Substitutions in a nanobody modelled against a DUF2489 protein

The target, a DUF2489 domain-containing protein from Paraburkholderia saeva: MSEEIAVPEGIKNKALWRKHCRKIHARAKDLVEGRLGIIEAARVICLLAIWTRVENEPVFQVFGAIDRETCYLPVGAVRAHWTPEALTREDVVIHASEIRWRNQAIAAAATLVEQYKWAGR

The starting nanobody (the binder): DVQLVESGGGLVQPGGSLRLSCAASESISSFPIMAWYRQGPGEQRELVAVITKSGSTYYADSVKGRFTISRDNAKNMVYLLMSNLRPEDTAVYYCNRGADPPWGQGTQVTVSS

Structure prediction before any mutation:
């Protein structure tokens, strides 16, 4: 059974902190279950990690590495602002990046689902 | 460092079944996940199945409904039960506590008539 993580020093809004932890669990679960793409998951999980002061833990550093490599790629809603020709070119890079990171991303996400199970209850 | 040894592979006909075993040199009860991967000829290693410490499981789409991952914490064992095997399941199968080195030697599964 995973234990609730201690609230980091300096967090004044503990309810918001717990909400962000709940989102870590939910987004990690969305990734392992195929509802969220790897690059999109990395973007949101990195932001949540910064807000919850865990961005330097090894499991979160996996998503940090993915996001740093892929932050310029058009995934999600921003695709509506790109020309079809540009999307065709970038989709090759997106696909290659997802293949390269799939094993590490899914393993890290499954780890987060387990470690943050307390928050999802 | 945990050492992981895969076994149970072999030659089977299409539609056949195999159970792979992964023996760990130390307790796996605290590991957040254990996973099975496979690598076919000339291919990159592919994640096949994950089991969490709490028993939740996740599968690659290509094996859903045919493969079952399980763990026995008392014996420090992880298993992959493979049913309805297909030629495209031919690969060396590896277990891991995450997705990173070190990797064991793996166990060869060959599905051929």
């Amino acid at each position: 059974m995973s234990e609730e993580i201690a609230v980091p020093e300096g967090i004044k809004n503990k309810a918001l902190w717990r909400k962000h932890c709940r989102k870590i669990h939910a987004r990690a679960k969305d990734l392992v279950e195929g509802r969220l793409g790897i690059i999109e998951a990395a973007r949101v999980i990195c932001l949540l990690a910064i807000w919850t002061r865990v961005e330097n833990e090894p499991v979160f550093q996996v998503f940090g590495a993915i996001d740093r490599e892929t932050c310029y790629l058009p995934v999600g809603a921003v695709r509506a602002h790109w020309t079809p020709e540009a999307l065709t070119r970038e989709d090759v890079v997106i696909h290659a990046s997802e293949i390269r990171w799939r094993n590490q991303a899914i393993a890290a996400a499954a780890t987060l689902v387990e470690q943050y199970k307390w928050a999802g209850r | 460092d945990v050492q992981l040894v895969e076994s149970g592979g072999g030659l089977v006909q299409p539609g056949g079944s195999l159970r792979l075993s992964c023996a760990a040199s130390e307790s796996i009860s605290s590991f957040p996940i254990m996973a099975w991967y496979r690598q076919g000829p000339g291919e990159q290693r592919e994640l096949v199945a994950v089991i969490t410490k709490s028993g939740s499981t996740y599968y690659a789409d290509s094996v859903k409904g045919r493969f079952t991952i399980s763990r026995d914490n008392a014996k420090n064992m992880v298993y992959l039960l493979m049913s309805n095997l297909r030629p495209e399941d031919t690969a060396v199968y590896y277990c891991n506590r995450g997705a990173d080195p070190p990797w064991g030697q793996g166990t060869q599964v060959t599905v051929s008539s």

The site lay on a helical surface of the target, comprising V32, E33 and residues between N103 and K117. In the starting design, the binder's CDR1 packed against target A107, A110 and T111, while CDR2 reached V32, E33, E114 and K117. CDR3 met target N103 and Q104, and the framework touched N103 and I106. Numbering is sequential along each chain and follows no antibody scheme.

Nothing was tested at the bench, so every structure and every effect on binding is a model's prediction. Each variant was made from, and compared with, the current lead, which was initially the starting design.

Variant 1. P32F/S54A was strongly disfavored by the calculation, and no reliable binding pose emerged. Binder P32, in CDR1, had rested on target T111, while S54, in CDR2, had hydrogen bonded to target E114 and K117. Alanine lacks serine's hydroxyl, and phenylalanine is much bulkier than proline, so either change could have been responsible.

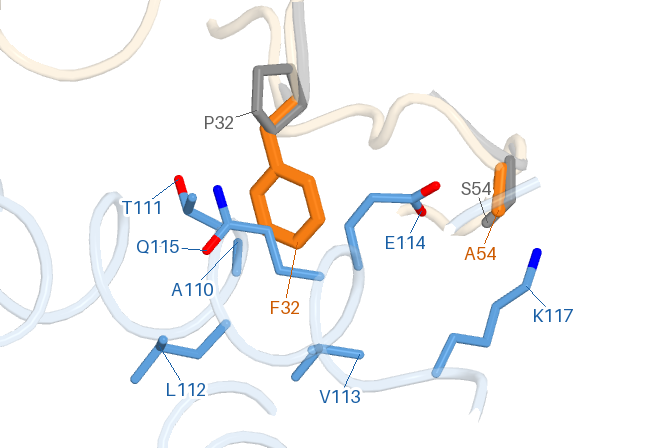
P32F/S54A laid onto the earlier pose near target T111, E114 and K117, with old side chains in gray, new ones in orange and target residues in blue. Only one of the repeated predictions is pictured each time, with dashes for its possible hydrogen bonds; a bond that most other predictions lack is treated as absent in the text.

Variant 2. I33Y/S54W was far inferior by the score and could not be placed on the target with confidence. Binder I33, in CDR1, had packed against target A107 and A110, small nonpolar residues that suit an aliphatic partner. Tyrosine may have crowded them, or tryptophan may have disrupted the hydrogen bonds at binder position 54.

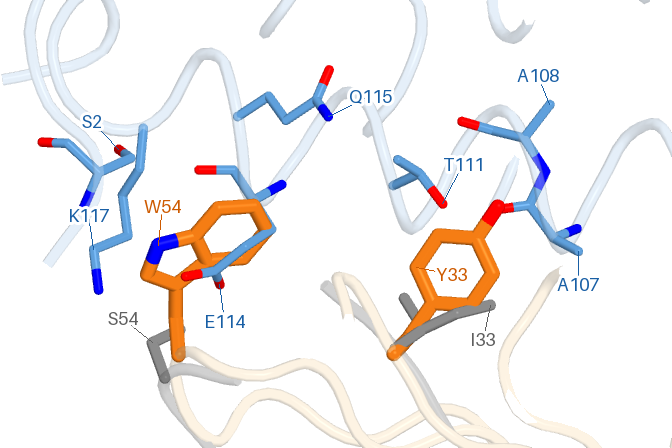
I33Y/S54W on the earlier pose, with target A107, T111, E114 and K117.

Variant 3. The calculation strongly disfavored D100E. In the binder's CDR3, D100 had formed a hydrogen bond with target Q104, and with glutamate the complex no longer had a dependable pose. The charge was conserved and the side chain only one methylene longer, which suggests sensitivity to geometry, although one hydrogen bond hardly explains so large a loss.

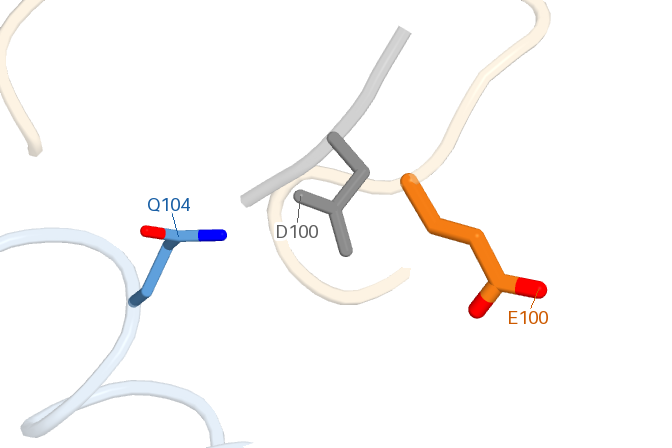
D100E beside target Q104.

Variant 4. T52L was much inferior by the score, leaving the binding mode uncertain. Binder T52, in CDR2, had both packed against target E114 and hydrogen bonded to it. Leucine is larger and has no hydroxyl, so it probably deprived the carboxylate of a partner while pressing a nonpolar group against it.

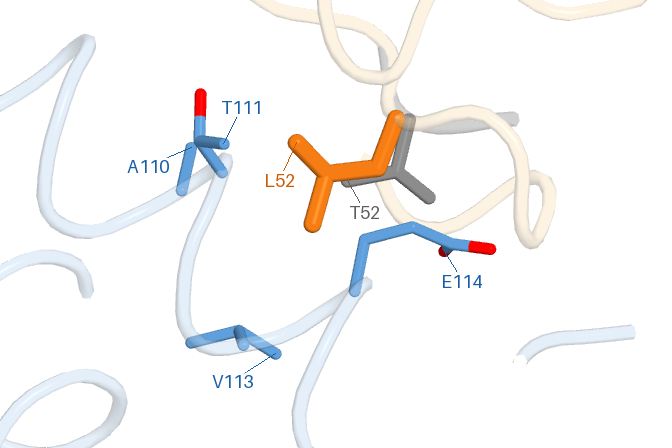
T52L on the earlier pose, near target A110, V113 and E114.

Variant 5. S56Y was favored by the calculation and became the current lead. Serine at this CDR2 position had made no persistent contact, whereas tyrosine packed against target K29, V32, E33 and V113 and hydrogen bonded to E33. A ring with a polar tip plausibly suits this mixture of valines and charged side chains. Elsewhere, binder P32 gained packing on target E114, and binder Y58 on target I106.

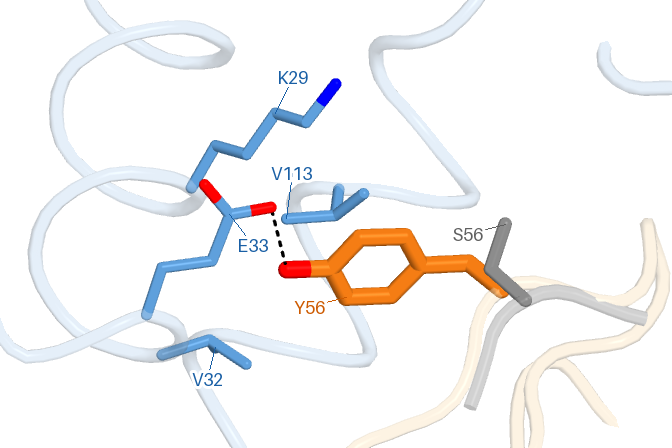
S56Y among target K29, V32, E33 and V113.

Variant 6. D100P was heavily disfavored relative to the new lead and gave no trustworthy pose. Binder D100 no longer held a steady contact in that lead, so a lost interaction does not explain the result. Proline restricts the backbone and removes its amide hydrogen, which may have altered the shape of CDR3.

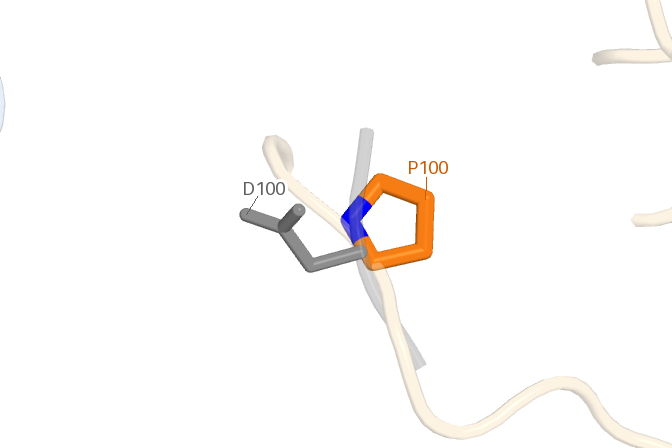
D100P, with no target residue near enough to be drawn.

Variant 7. Y58I/D100P was inferior by the score. Binder Y58, in CDR2, had packed on target V32 and I106 and hydrogen bonded to R102; isoleucine packed on V32 and A110 instead. Binder position 100 remained without a steady contact. The loss was milder than with D100P alone, suggesting that Y58I partly offset the cost of the proline.

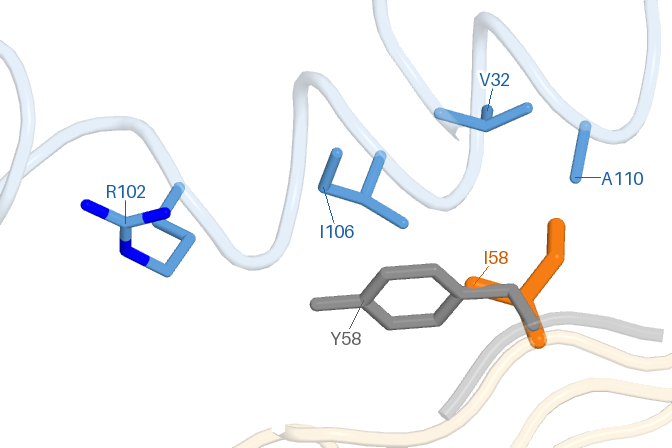
Y58I with target V32, R102, I106 and A110.

Variant 8. With S29L/D100P, the design was strongly disfavored and had no well-defined pose. Neither binder S29, in CDR1, nor D100 had been in sustained contact with the target. D100P alone had fared similarly, so little could be learned about the leucine except that it brought no rescue.

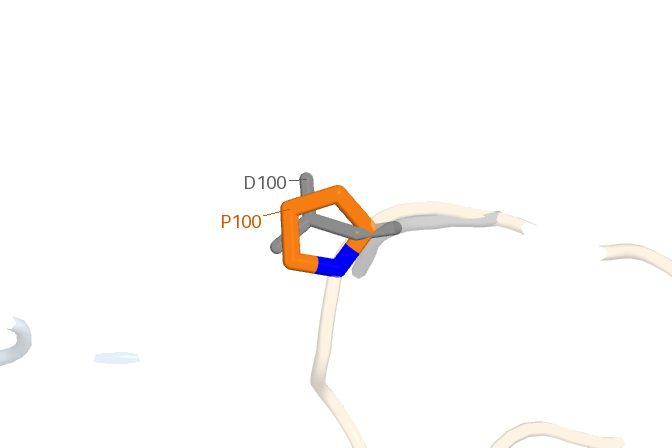
D100P, without any target residue in drawing range.

Variant 9. Y58R/G98A proved far inferior by the score, with no reliable placement of the binder. Arginine put a positive charge where binder Y58 had met target V32, I106 and the likewise positive R102. In CDR3, alanine added a methyl group to a glycine that had only grazed target A107. A charge mismatch or a less flexible loop could account for the result.

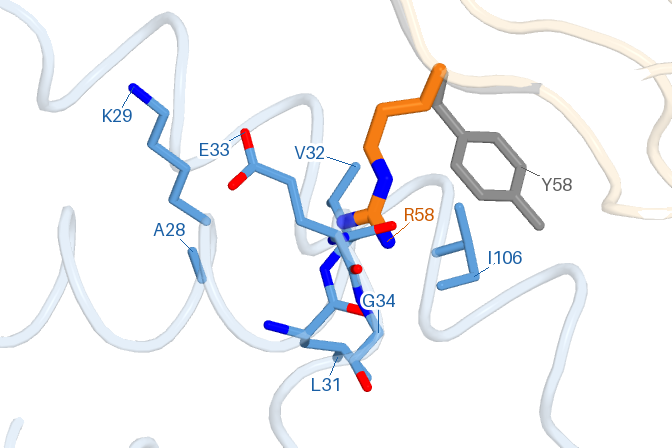
Y58R on the earlier pose, near target V32, E33 and I106.

Variant 10. The calculation heavily disfavored T52K/S54Y and settled on no convincing pose. Binder T52 and S54 had both hydrogen bonded to target E114, with S54 also lying against K117. Lysine could in principle pair with glutamate, but both new side chains were probably too long to reproduce the close approach of two small hydroxyl residues.

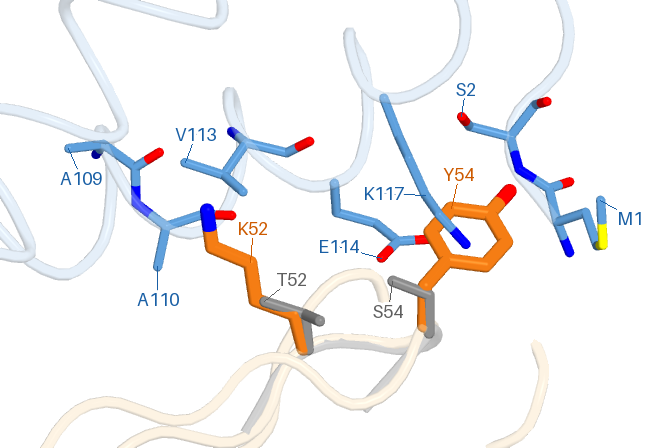
T52K/S54Y on the earlier pose, with target V113, E114 and K117.

Variant 11. S30R/Y58I was far superior by the score and became the current lead, retaining Y56. Binder position 30, in CDR1, made no steady contact as serine or arginine. Binder I58 again kept target V32 and exchanged I106 and the R102 hydrogen bond for A110. A compact hydrocarbon may fit this nonpolar patch better, as variant 7 had suggested, but an indirect contribution from R30 could not be excluded.

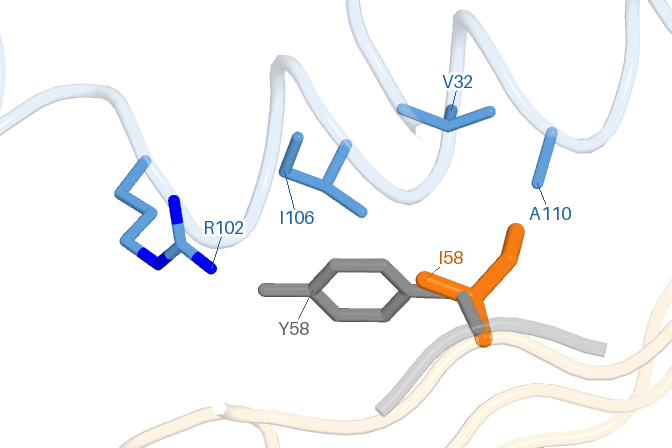
Y58I beside target V32, R102, I106 and A110.

Variant 12. I58D/A99Y was strongly disfavored, and the pose became uncertain. Binder I58 had packed on target V32 and A110, nonpolar residues that offer a carboxylate nothing in return for the water it sheds. Binder A99, in CDR3, had lain against target Q104, where tyrosine may have been too large. The two effects were not separated.

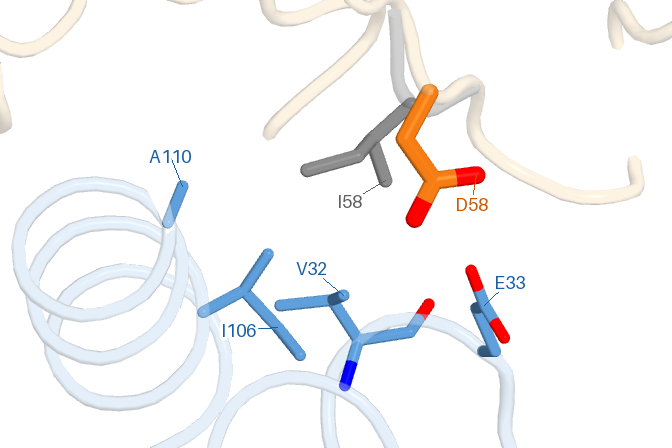
I58D on the earlier pose, near target V32, E33, I106 and A110.

Variant 13. By the score, G98P/A99P was greatly inferior. Binder P98 packed on target A107, which glycine had only brushed, but P99 lost alanine's contact with target Q104. Farther away, binder Y56 lost its packing on target K29. Consecutive prolines may have reshaped CDR3 enough to shift the binder, outweighing the local gain.

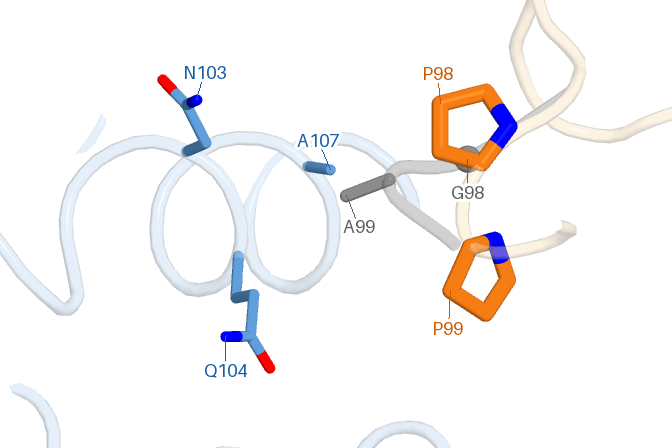
G98P/A99P with target N103, Q104 and A107.

Variant 14. D100P, now made in the lead carrying R30 and I58, was again strongly disfavored. Neither residue at position 100 touched the target steadily, yet binder A99 lost target Q104 and binder Y56 lost target K29. These losses support the inference that position 100 acts through the conformation of its loop.

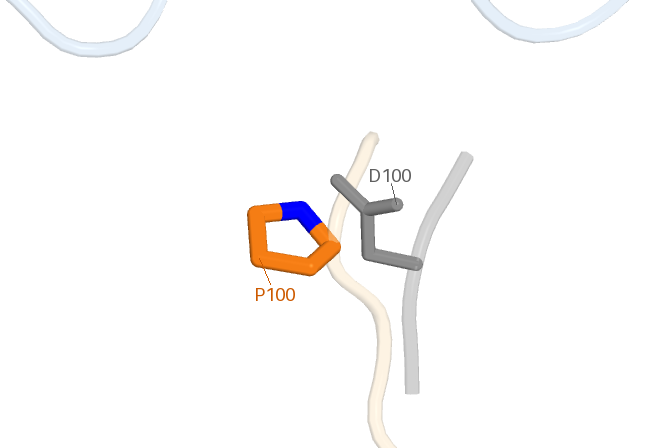
D100P, with no target residue close enough to appear.

Variant 15. P32N was inferior by the score. Asparagine at binder position 32 packed on target T111 and E114, just as proline had, so the contacts do not explain the decline. Proline's ring may help hold CDR1 in a suitable shape.

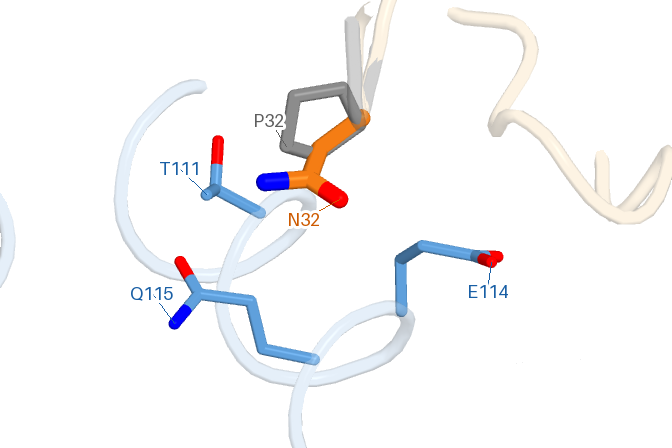
P32N next to target T111, E114 and Q115.

Variant 16. S54V was heavily disfavored by the calculation and yielded no credible pose. Binder S54 had bonded to target E114 through both backbone and side chain while packing on K117. Valine removed the hydroxyl and added a branch next to the backbone. This single substitution showed that the position mattered in itself, probably for both size and hydrogen bonding.

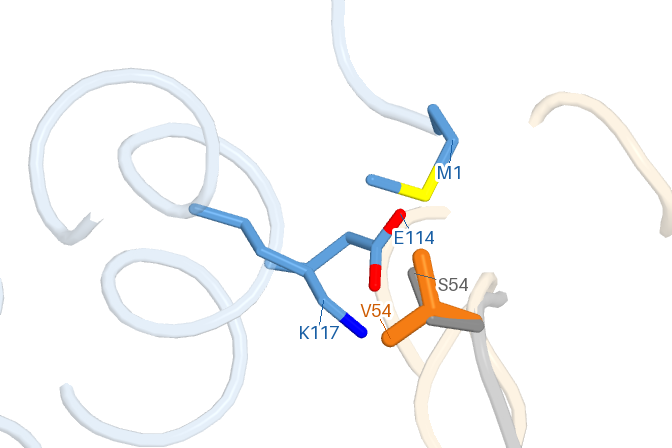
S54V on the earlier pose, beside target E114 and K117.

Variant 17. The calculation disfavored Y56E/I58F. Binder E56 formed a salt bridge with target K29 but gave up tyrosine's broad packing and its hydrogen bond to E33. Binder F58 kept target V32 and A110 and added E33. An exposed ion pair may be a poor exchange for aromatic packing, although the phenylalanine could also have contributed to the loss.

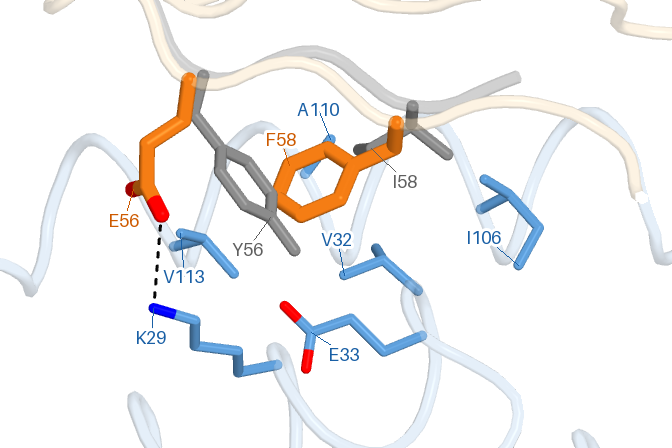
Y56E/I58F with target K29, V32, E33, A110 and V113.

Variant 18. T52D/S54D came out far inferior by the score, without a dependable pose. Both binder hydroxyls that had hydrogen bonded to target E114 were replaced by carboxylates. These normally cannot donate hydrogen bonds and would be expected to repel the glutamate, despite the nearby positive charge of target K117.

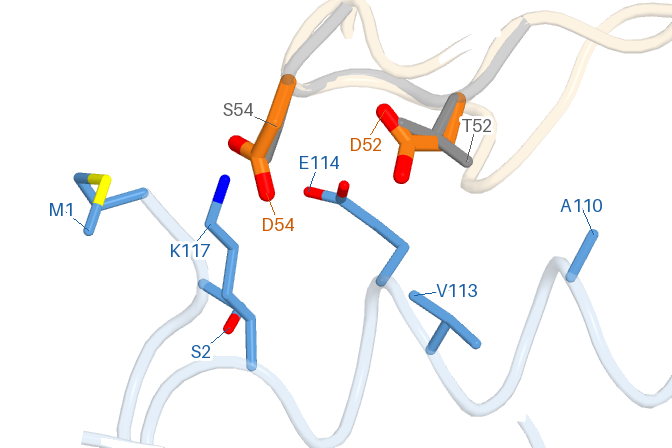
T52D/S54D on the earlier pose, near target E114 and K117.

Variant 19. P32S/Y56S was strongly disfavored, and the binder could not be confidently positioned. It removed the proline that lay on target T111 and E114 and the tyrosine that spanned target K29, V32, E33 and V113. Variants 5 and 15 suggest that both substitutions were costly.

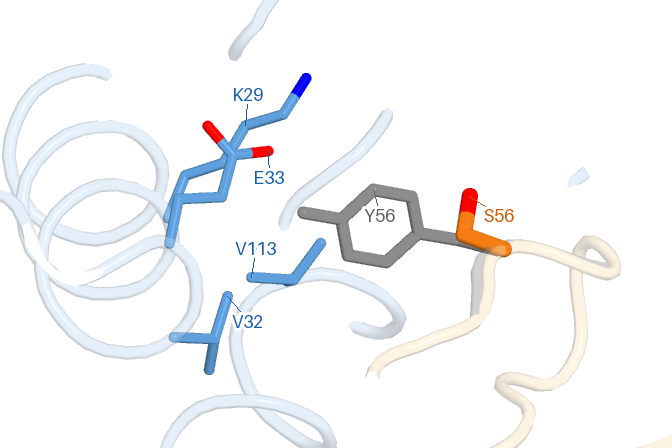
Y56S on the earlier pose, with target K29, V32, E33 and V113.

The best design overall was variant 11, carrying S30R/S56Y/Y58I. It was far superior to the starting design by the score, although its interface was predicted with only moderate confidence.

Its sequence: DVQLVESGGGLVQPGGSLRLSCAASESISRFPIMAWYRQGPGEQRELVAVITKSGYTIYADSVKGRFTISRDNAKNMVYLLMSNLRPEDTAVYYCNRGADPPWGQGTQVTVSS

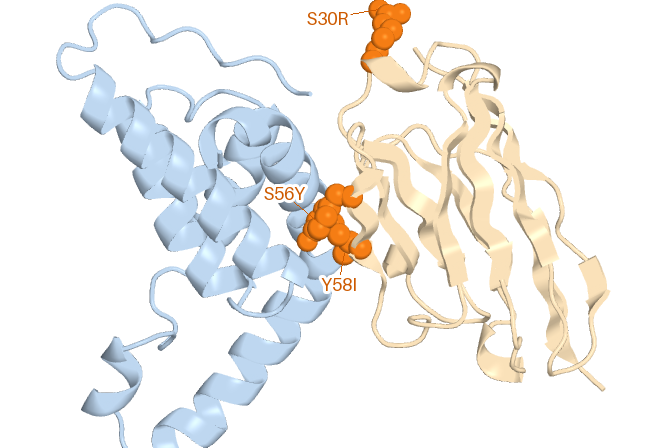
The final complex, with the target in pale blue, the binder in pale orange and side chains that differ from the start as orange spheres.

Against this target, the predictions favor an interface built largely on CDR2. They favor small hydroxyl residues at binder T52 and S54, both hydrogen bonding to target E114; nonpolar, bulky and charged replacements all lost ground, though only T52L and S54V were tried alone. They favor tyrosine at binder position 56, covering target K29, V32 and V113 and bonding to E33. At position 58 they point to an aliphatic side chain against target V32 and A110, with the caution that isoleucine entered the lead alongside R30, whose role remained unexplained. Variants with a charge at position 58 were disfavored, each in combination with another substitution.

Around this core, the predictions favor keeping binder P32 on target T111 and E114, and binder I33 on target A107 and A110. Binder Y37, R45 and L47 engaged target N103, with L47 also on I106, and binder K53 packed on target E114, but none was varied. In CDR3, the predictions favor retaining G98, A99 against target Q104, and D100, and avoiding new prolines even where the residue makes no steady contact with the target.